# A nanobody against a bacterial four-helix bundle protein

The nanobody covered a mostly helical surface of its target, a bacterial four-helix bundle protein, where nonpolar and aromatic side chains lay among polar and charged ones. All structures and binding outcomes described here were computed, not measured.

Target sequence: MKAVKSYRDLEVWQKGVELAVQICQMAYHFPASERFGSAAQLQRSALSIPANIAEGWGRDSTNEFVWFLKVAKGSLHEPETHLIVAHQLGYLTTQRLDELLGETETISRMLLALIRTLRKH

Starting nanobody sequence: DVQLVESGGGSVQAGGSLRLSCAASGRTSSVLSMAWFRQAPGKEREFVVAIFWYGNKTSYADSVKGRFTISVDNAKDTVYLQMNSLKPEDTAVYYCAALDLRLALSDESYYWGLGTQVTVSS

In silico complex, binder last:
């Protein structure tokens, strides 16, 4: 089975994967009691960003692509919220939180720019 | 779908070594990470080690750092866990797991194996 590879050329997808890896790696180290709670929720929400970008690309419709990009952009607040809660619980440092929230903001701006570009065509 | 089959479990005396294998058939580029978890009777399933395809990073739980080593044979789609200096506290069922982008749009984030028993006698 061959994967669709052209969405991998999108810088925003690459940044989404990089963010998801950093978050998932960190969440593996959350207490075991959180494995199916806050850690799983954080991991799932982080993965949804690149997953929605890839799903939209595979639809072959610009309108559907834009729809999935908007879903990805709107969904960024979910991993942000989970990161803030995890920080309050002591699972990550303030420095790490600020770095990761900076990355979510960067991805949000990139998604908006891509959406605007696609809507002009 | 990814199917995960663990092997290599067994019984060993404290201080001994075991090597676990996880064969991952059906793996595609959507798999971001493979990990080992373990669960002792009456305890939560806990993280042991993970490897990420993107960035070639590994991460170990503090309790196994220096004693366990994860490695990959990409030609065989197989992940290995070399466990050295085993302690009775390492006794558990060991599960292979795959973290896959395709599952992010559902209620699950992992493909799981069925597990393999590791027993360490004092």
């Amino acid at each position: 089975m061959k994967a669709v590879k052209s969405y991998r050329d999108l810088e925003v997808w690459q940044k989404g994967v990089e963010l998801a890896v950093q978050i998932c790696q960190m969440a593996y180290h959350f207490p075991a009691s959180e494995r199916f709670g806050s850690a799983a929720q954080l991991q799932r929400s982080a993965l949804s960003i690149p997953a929605n970008i890839a799903e939209g690309w595979g639809r072959d419709s610009t309108n559907e692509f834009v729809w999935f990009l908007k879903v990805a952009k709107g969904s960024l607040h979910e991993p942000e919220t989970h990161l803030i809660v995890a920080h309050q619980l002591g699972y990550l440092t303030t420095q790490r939180l600020d770095e990761l929230l900076g990355e979510t903001e960067t991805i949000s701006r990139m998604l908006l720019a891509l959406i605007r570009t696609l809507r002009k065509h | 779908d990814v199917q995960l089959v663990e092997s290599g479990g067994g019984s060993v005396q404290a201080g001994g070594s075991l090597r676990l294998s996880c064969a991952a058939s059906g793996r595609t580029s959507s798999v971001l990470s493979m990990a080992w978890f373990r669960q002792a009777p009456g305890k939560e399933r806990e993280f042991v080690v993970a490897i990420f395809w993107y960035g070639n990073k590994t991460s170990y739980a503090d309790s196994v750092k220096g004693r366990f080593t994860i490695s990959v044979d990409n030609a065989k789609d197989t992940v290995y866990l070399q466990m050295n200096s085993l302690k009775p506290e390492d006794t558990a069922v060991y599960y292979c797991a795959a973290l896959d982008l395709r599952l992010a749009l559902s209620d699950e984030s992992y493909y799981w194996g069925l597990g393999t028993q590791v027993t360490v006698s004092s």

Residues are numbered sequentially along each chain, without an antibody numbering scheme. Each variant carried one substitution in the nanobody and was compared with the template, the best design up to that point.

1. Tyr110Ile replaced a CDR3 tyrosine that lay against the target's Tyr28 and hydrogen-bonded to its Arg35 and Gln43. The variant came out far behind in the prediction. It had no reliable binding pose, plausibly because isoleucine offers neither an aromatic ring nor a hydrogen-bonding group.

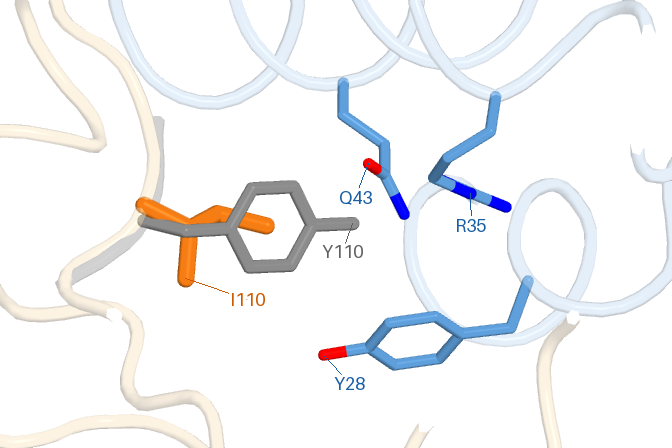
Tyr110Ile laid onto the template's pose near target Tyr28, Arg35 and Gln43, with the old side chain in gray, the new one in orange and target residues in blue. Only one of the repeated predictions is pictured each time, with dashes for its possible hydrogen bonds; the discussion ignores those that don't recur across predictions.

2. Phe52Gln changed a CDR2 residue that rested on target Val21, Cys24, Gln25 and Tyr28. Predicted affinity was much lower, and the model could not place the nanobody with confidence. A flexible amide is probably a poor cover for this largely nonpolar patch.

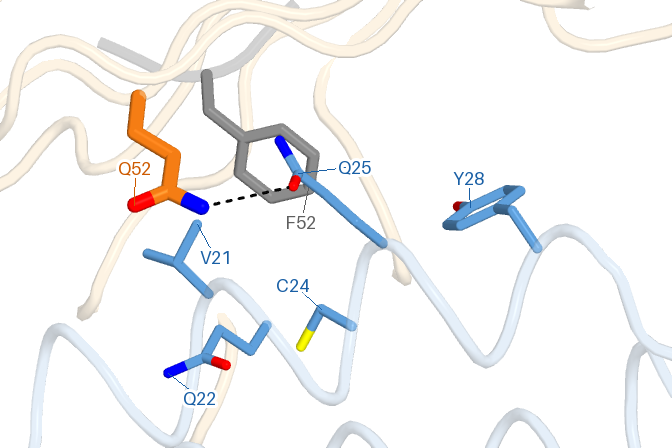
Phe52Gln with target Val21, Gln22, Cys24, Gln25 and Tyr28.

3. Phe52His put a different ring over the same target patch, between Val21 and Tyr28. This variant ranked far lower and yielded no dependable pose. Aromaticity alone seemed insufficient, histidine being smaller and more polar than phenylalanine.

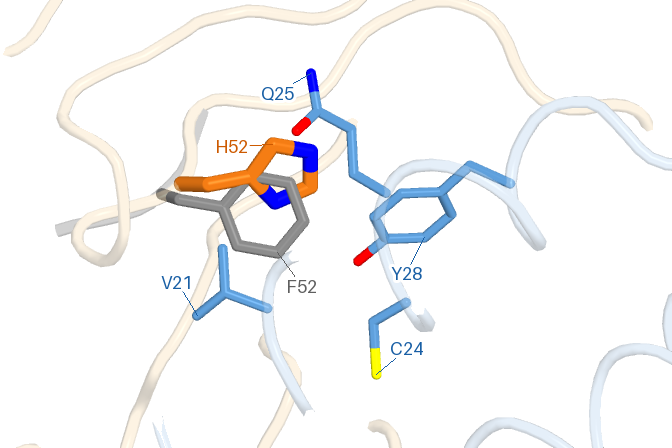
Phe52His laid onto the template's pose beside target Val21, Cys24, Gln25 and Tyr28.

4. Ala35Thr enlarged a CDR1 residue whose methyl group touched target Tyr28. The substitution was predicted to destabilize the complex greatly. Threonine made no consistent target contact. The nanobody's Ser33 lost its hydrogen bond to Tyr28, and its framework residues Glu44 and Phe47 lost contact with target Ser33 and His29, respectively. New contacts with target Arg8 and Trp13 did not compensate. The branched side chain may have nudged the nanobody out of its fit around Tyr28.

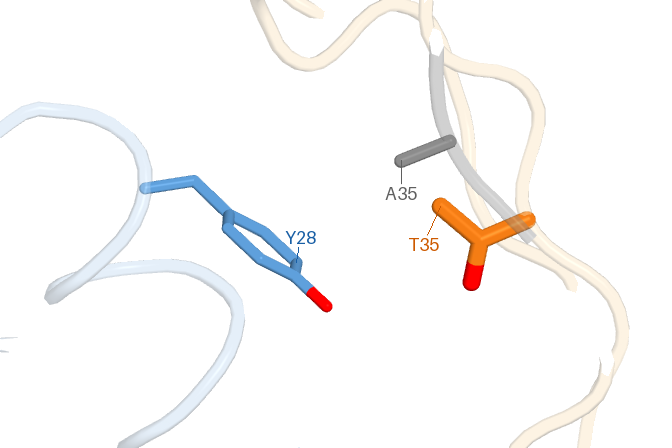
Ala35Thr next to target Tyr28.

5. Asp107Tyr altered a CDR3 position that had no regular contact with the target. The variant ranked much lower. The new ring did reach target Arg44, but the nanobody's Ser33 and Ala35 lost their contacts with Tyr28, and its Glu44 left target Ser33. A peripheral gain apparently came at the expense of the central fit.

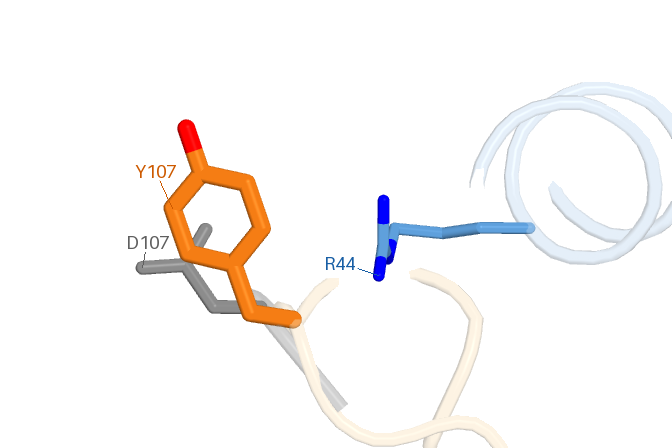
Asp107Tyr with target Arg44.

6. Ser33Asn exchanged the CDR1 hydroxyl that hydrogen-bonded to target Tyr28 for an amide. Predicted affinity fell sharply, and no trustworthy pose emerged. Asparagine can also form hydrogen bonds, so its extra size or different geometry was the likelier problem.

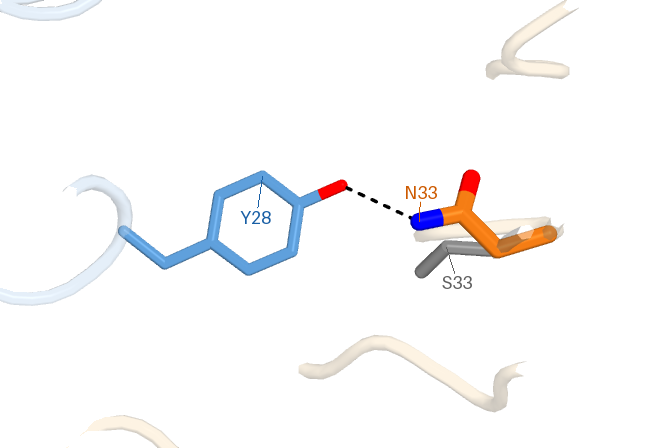
Ser33Asn beside target Tyr28.

7. Tyr110Trp placed a larger ring system where tyrosine met target Tyr28, Arg35 and Gln43. The prediction put it far behind the template, with the binding mode unresolved. The indole may have been too bulky, and its NH could not be expected to sit where the hydroxyl had.

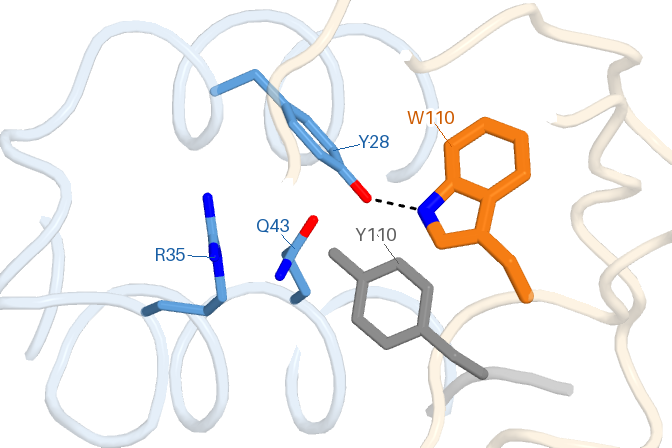
Tyr110Trp among target Tyr28, Arg35 and Gln43.

8. Tyr54Phe removed the hydroxyl from a CDR2 ring that leaned on target Val17. The variant ranked far lower and lacked a convincing pose. The contacts did not explain this, since the hydroxyl had no identified hydrogen bond to the target.

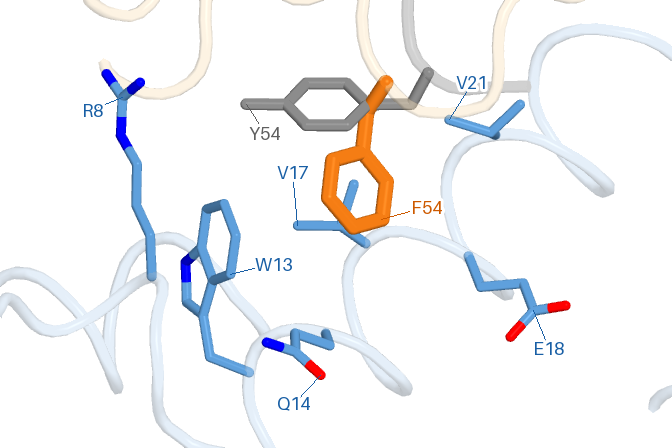
Tyr54Phe with target Arg8, Trp13, Gln14, Val17, Glu18 and Val21.

9. Phe52Leu offered an aliphatic side chain to the target's Val21, Cys24, Gln25 and Tyr28, which the phenyl ring had covered. Predicted affinity was far lower, and the nanobody's placement was uncertain. Together with the glutamine and histidine variants, this suggested that the site needed a side chain that was broad and flat as well as nonpolar.

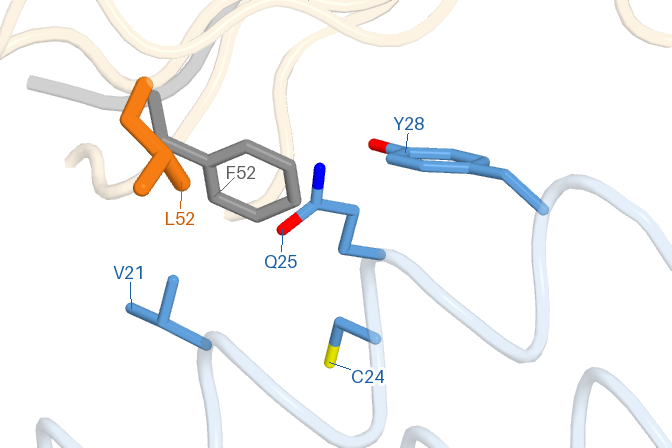
Phe52Leu laid onto the template's pose near target Val21, Cys24, Gln25 and Tyr28.

10. Tyr110Lys put a positive charge in place of the ring that contacted target Tyr28, Arg35 and Gln43. It was predicted to destabilize the complex severely, and no reliable pose was found. Lysine lacked the ring's packing surface, and repulsion from Arg35 may have added to the loss.

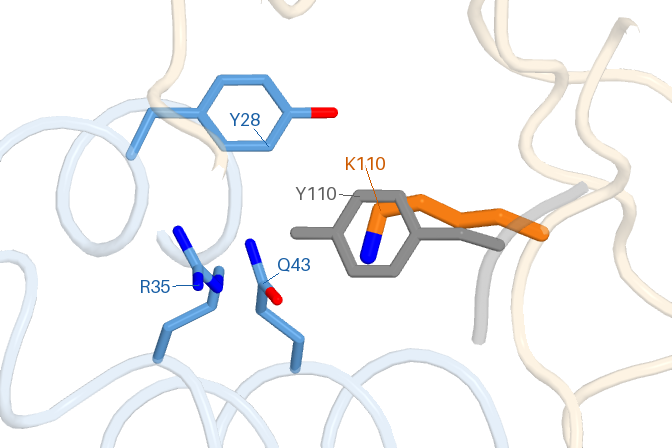
Tyr110Lys with target Tyr28, Arg35 and Gln43.

11. Ser109Val changed a CDR3 serine that only grazed target Ala40 and Arg44. The variant came out ahead in the prediction. Valine packed against Arg44, probably using the nonpolar stretch of that side chain, and the rest of the interface was preserved. This variant became the template.

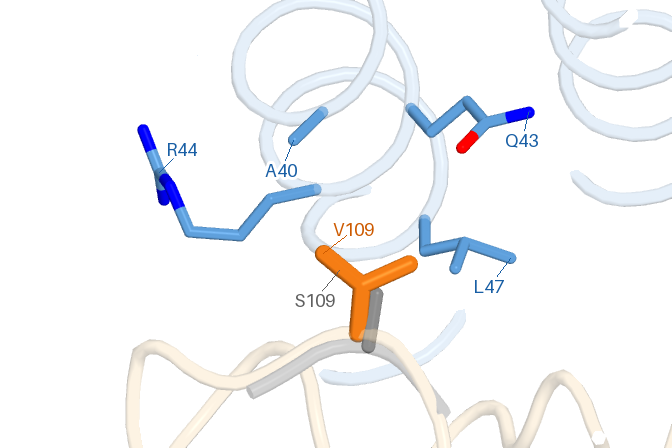
Ser109Val with target Ala40, Gln43, Arg44 and Leu47.

12. Thr58Asn swapped one small polar residue for another in CDR2, at a position that just brushed target Gln25. Predicted affinity was essentially unchanged. Asparagine made the same marginal contact, suggesting that neither side chain contributed much, and the template kept its threonine.

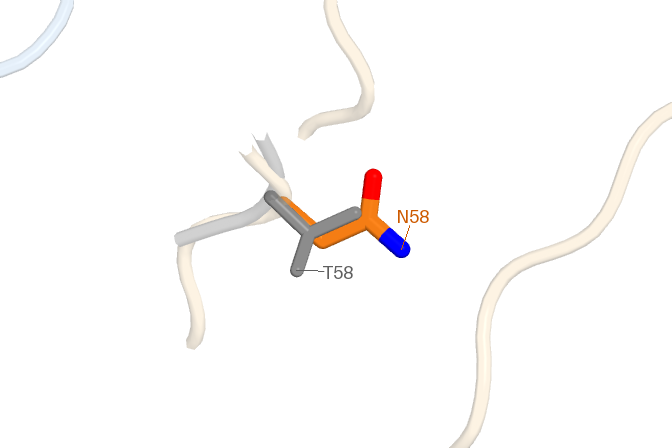
Thr58Asn, with no target residue close enough to be drawn.

13. Ser33Met introduced a long nonpolar side chain where the nanobody's serine hydrogen-bonded to target Tyr28. The variant ranked far below the template and could not be positioned with confidence. As with asparagine, the result pointed to a tight space suited to a small hydroxyl-bearing residue.

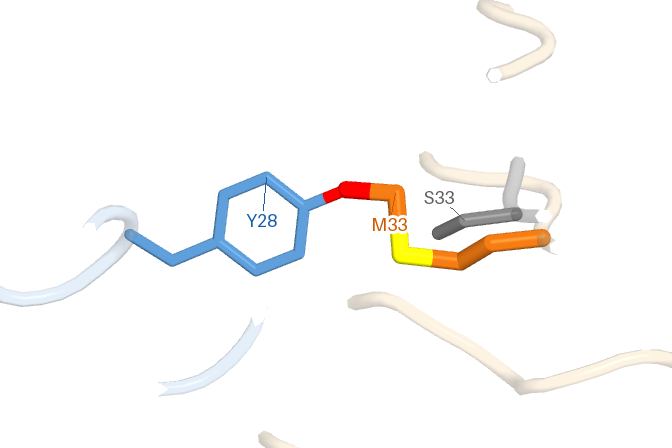
Ser33Met next to target Tyr28.

14. Tyr110Gln replaced the tyrosine that, in this template, packed on target Tyr28 and hydrogen-bonded to Gln43. Predicted affinity was much lower. Glutamine still touched Tyr28 and formed hydrogen bonds to both residues. However, the nanobody's Ser33 lost its bond to Tyr28, its Glu44 lost target Ser33, and its Ala104 lost target Ser48. Every replacement at position 110 had fared badly, implying that tyrosine's particular pairing of ring and hydroxyl helped seat the wider interface.

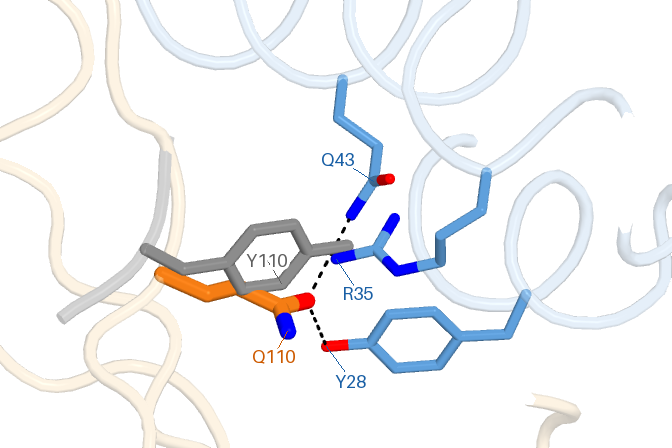
Tyr110Gln among target Tyr28, Arg35 and Gln43.

15. Asp100Ile removed a charge from a CDR3 residue that scarcely reached target Leu47. The variant finished far behind in the prediction, without a credible pose. So faint a contact could not account for this, though the aspartate may have supported the loop's shape.

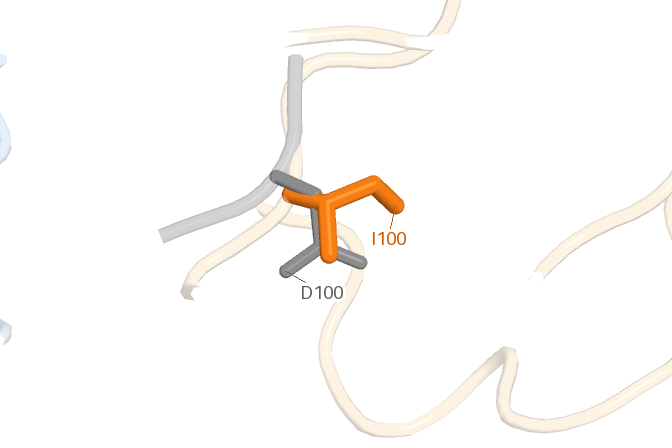
Asp100Ile laid onto the template's pose, with no target residue close enough to be drawn.

16. Leu105Met lengthened a CDR3 side chain that rested on target Ala51. The variant ranked lower. Methionine lay against target Asn52 instead, while the nanobody's Tyr110 gained packing against Arg35. Trading a compact nonpolar contact for a flexible one with a polar partner probably explained the decline.

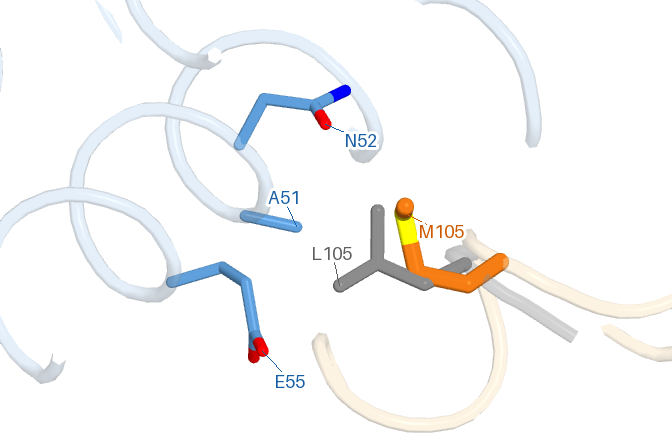
Leu105Met with target Ala51, Asn52 and Glu55.

17. Leu99Tyr enlarged a CDR3 residue that packed on target Cys24 and Leu47. The substitution was predicted to stabilize the complex. Tyrosine kept those contacts, packed on target Gln43 and hydrogen-bonded to its backbone, and the nanobody's Val109 also gained contact with Gln43. The nanobody's Ser59 lost its packing on target Gln25, and its Leu101 came away from Leu47 and Ala51. A ring that filled the site and anchored its hydroxyl on the main chain apparently outweighed these losses, and the variant became the template.

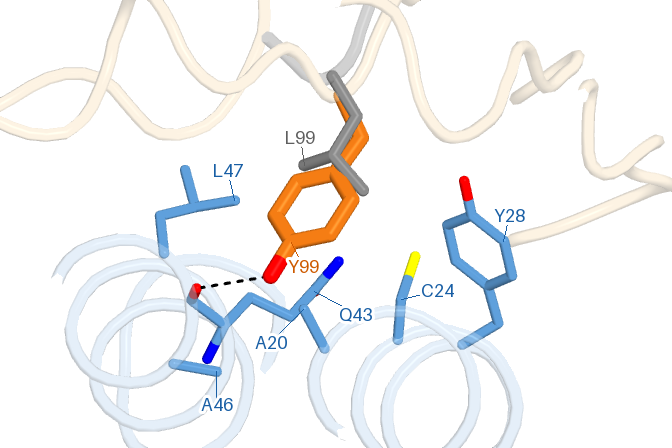
Leu99Tyr with target Ala20, Cys24, Tyr28, Gln43, Ala46 and Leu47.

18. Ser59Ile replaced a CDR2 serine that hydrogen-bonded to target His29. Predicted affinity dropped steeply. Isoleucine packed on target Gln25 but could not make that bond. Although the nanobody's Tyr110 gained a hydrogen bond to Tyr28, its Ser33 and Ala35 lost their contacts there, and its Phe47 left His29. The missing hydroxyl, the added bulk or both probably disturbed the fit.

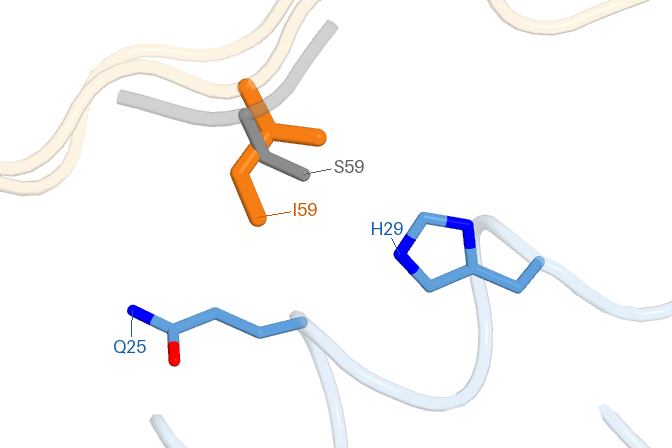
Ser59Ile beside target Gln25 and His29.

The best design overall carried Ser109Val and Leu99Tyr. It ranked far higher than the starting nanobody, and its interface was predicted with confidence. In this model, Val109 lay against target Ala40 and Gln43.

Final nanobody sequence: DVQLVESGGGSVQAGGSLRLSCAASGRTSSVLSMAWFRQAPGKEREFVVAIFWYGNKTSYADSVKGRFTISVDNAKDTVYLQMNSLKPEDTAVYYCAAYDLRLALSDEVYYWGLGTQVTVSS

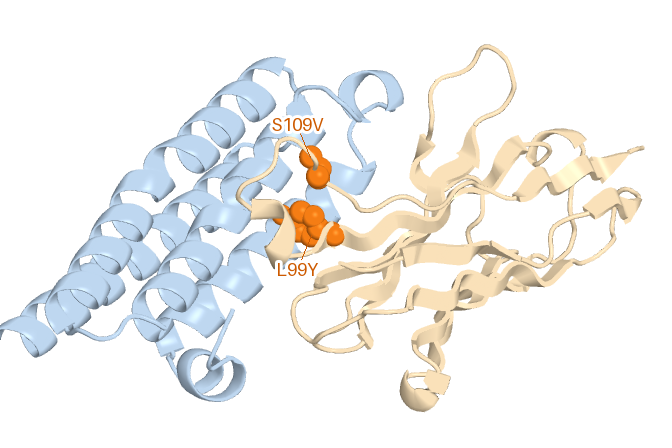
The final complex, with the target in pale blue, the nanobody in pale orange and the side chains that differ from the start as orange spheres.

The predictions favored a binder fitted closely around target Tyr28. On the nanobody, that meant small residues at Ser33 and Ala35, a broad nonpolar ring at Phe52, and a ring with a hydroxyl at Tyr110, reaching target Arg35 and Gln43. The framework's Phe37 and Phe47 and CDR2's Ala50 also touched Tyr28 but were never varied. Nearby, the predictions preferred the nanobody's Ser59 for its bond to target His29 and its Leu105 over methionine. Its Tyr54 and Asp100 were also best kept, for reasons the contacts left unclear.

The predicted gains both came from CDR3, along the target helix running from Ala40 to Leu47: a compact nonpolar side chain at nanobody position 109, and a tyrosine at 99 that could both pack and bond to the backbone. The predictions disfavored added bulk at positions 33, 35 and 59, every tested replacement of Phe52 or Tyr110, and new contacts, such as that of Tyr107, that came with a loosened fit around target Tyr28.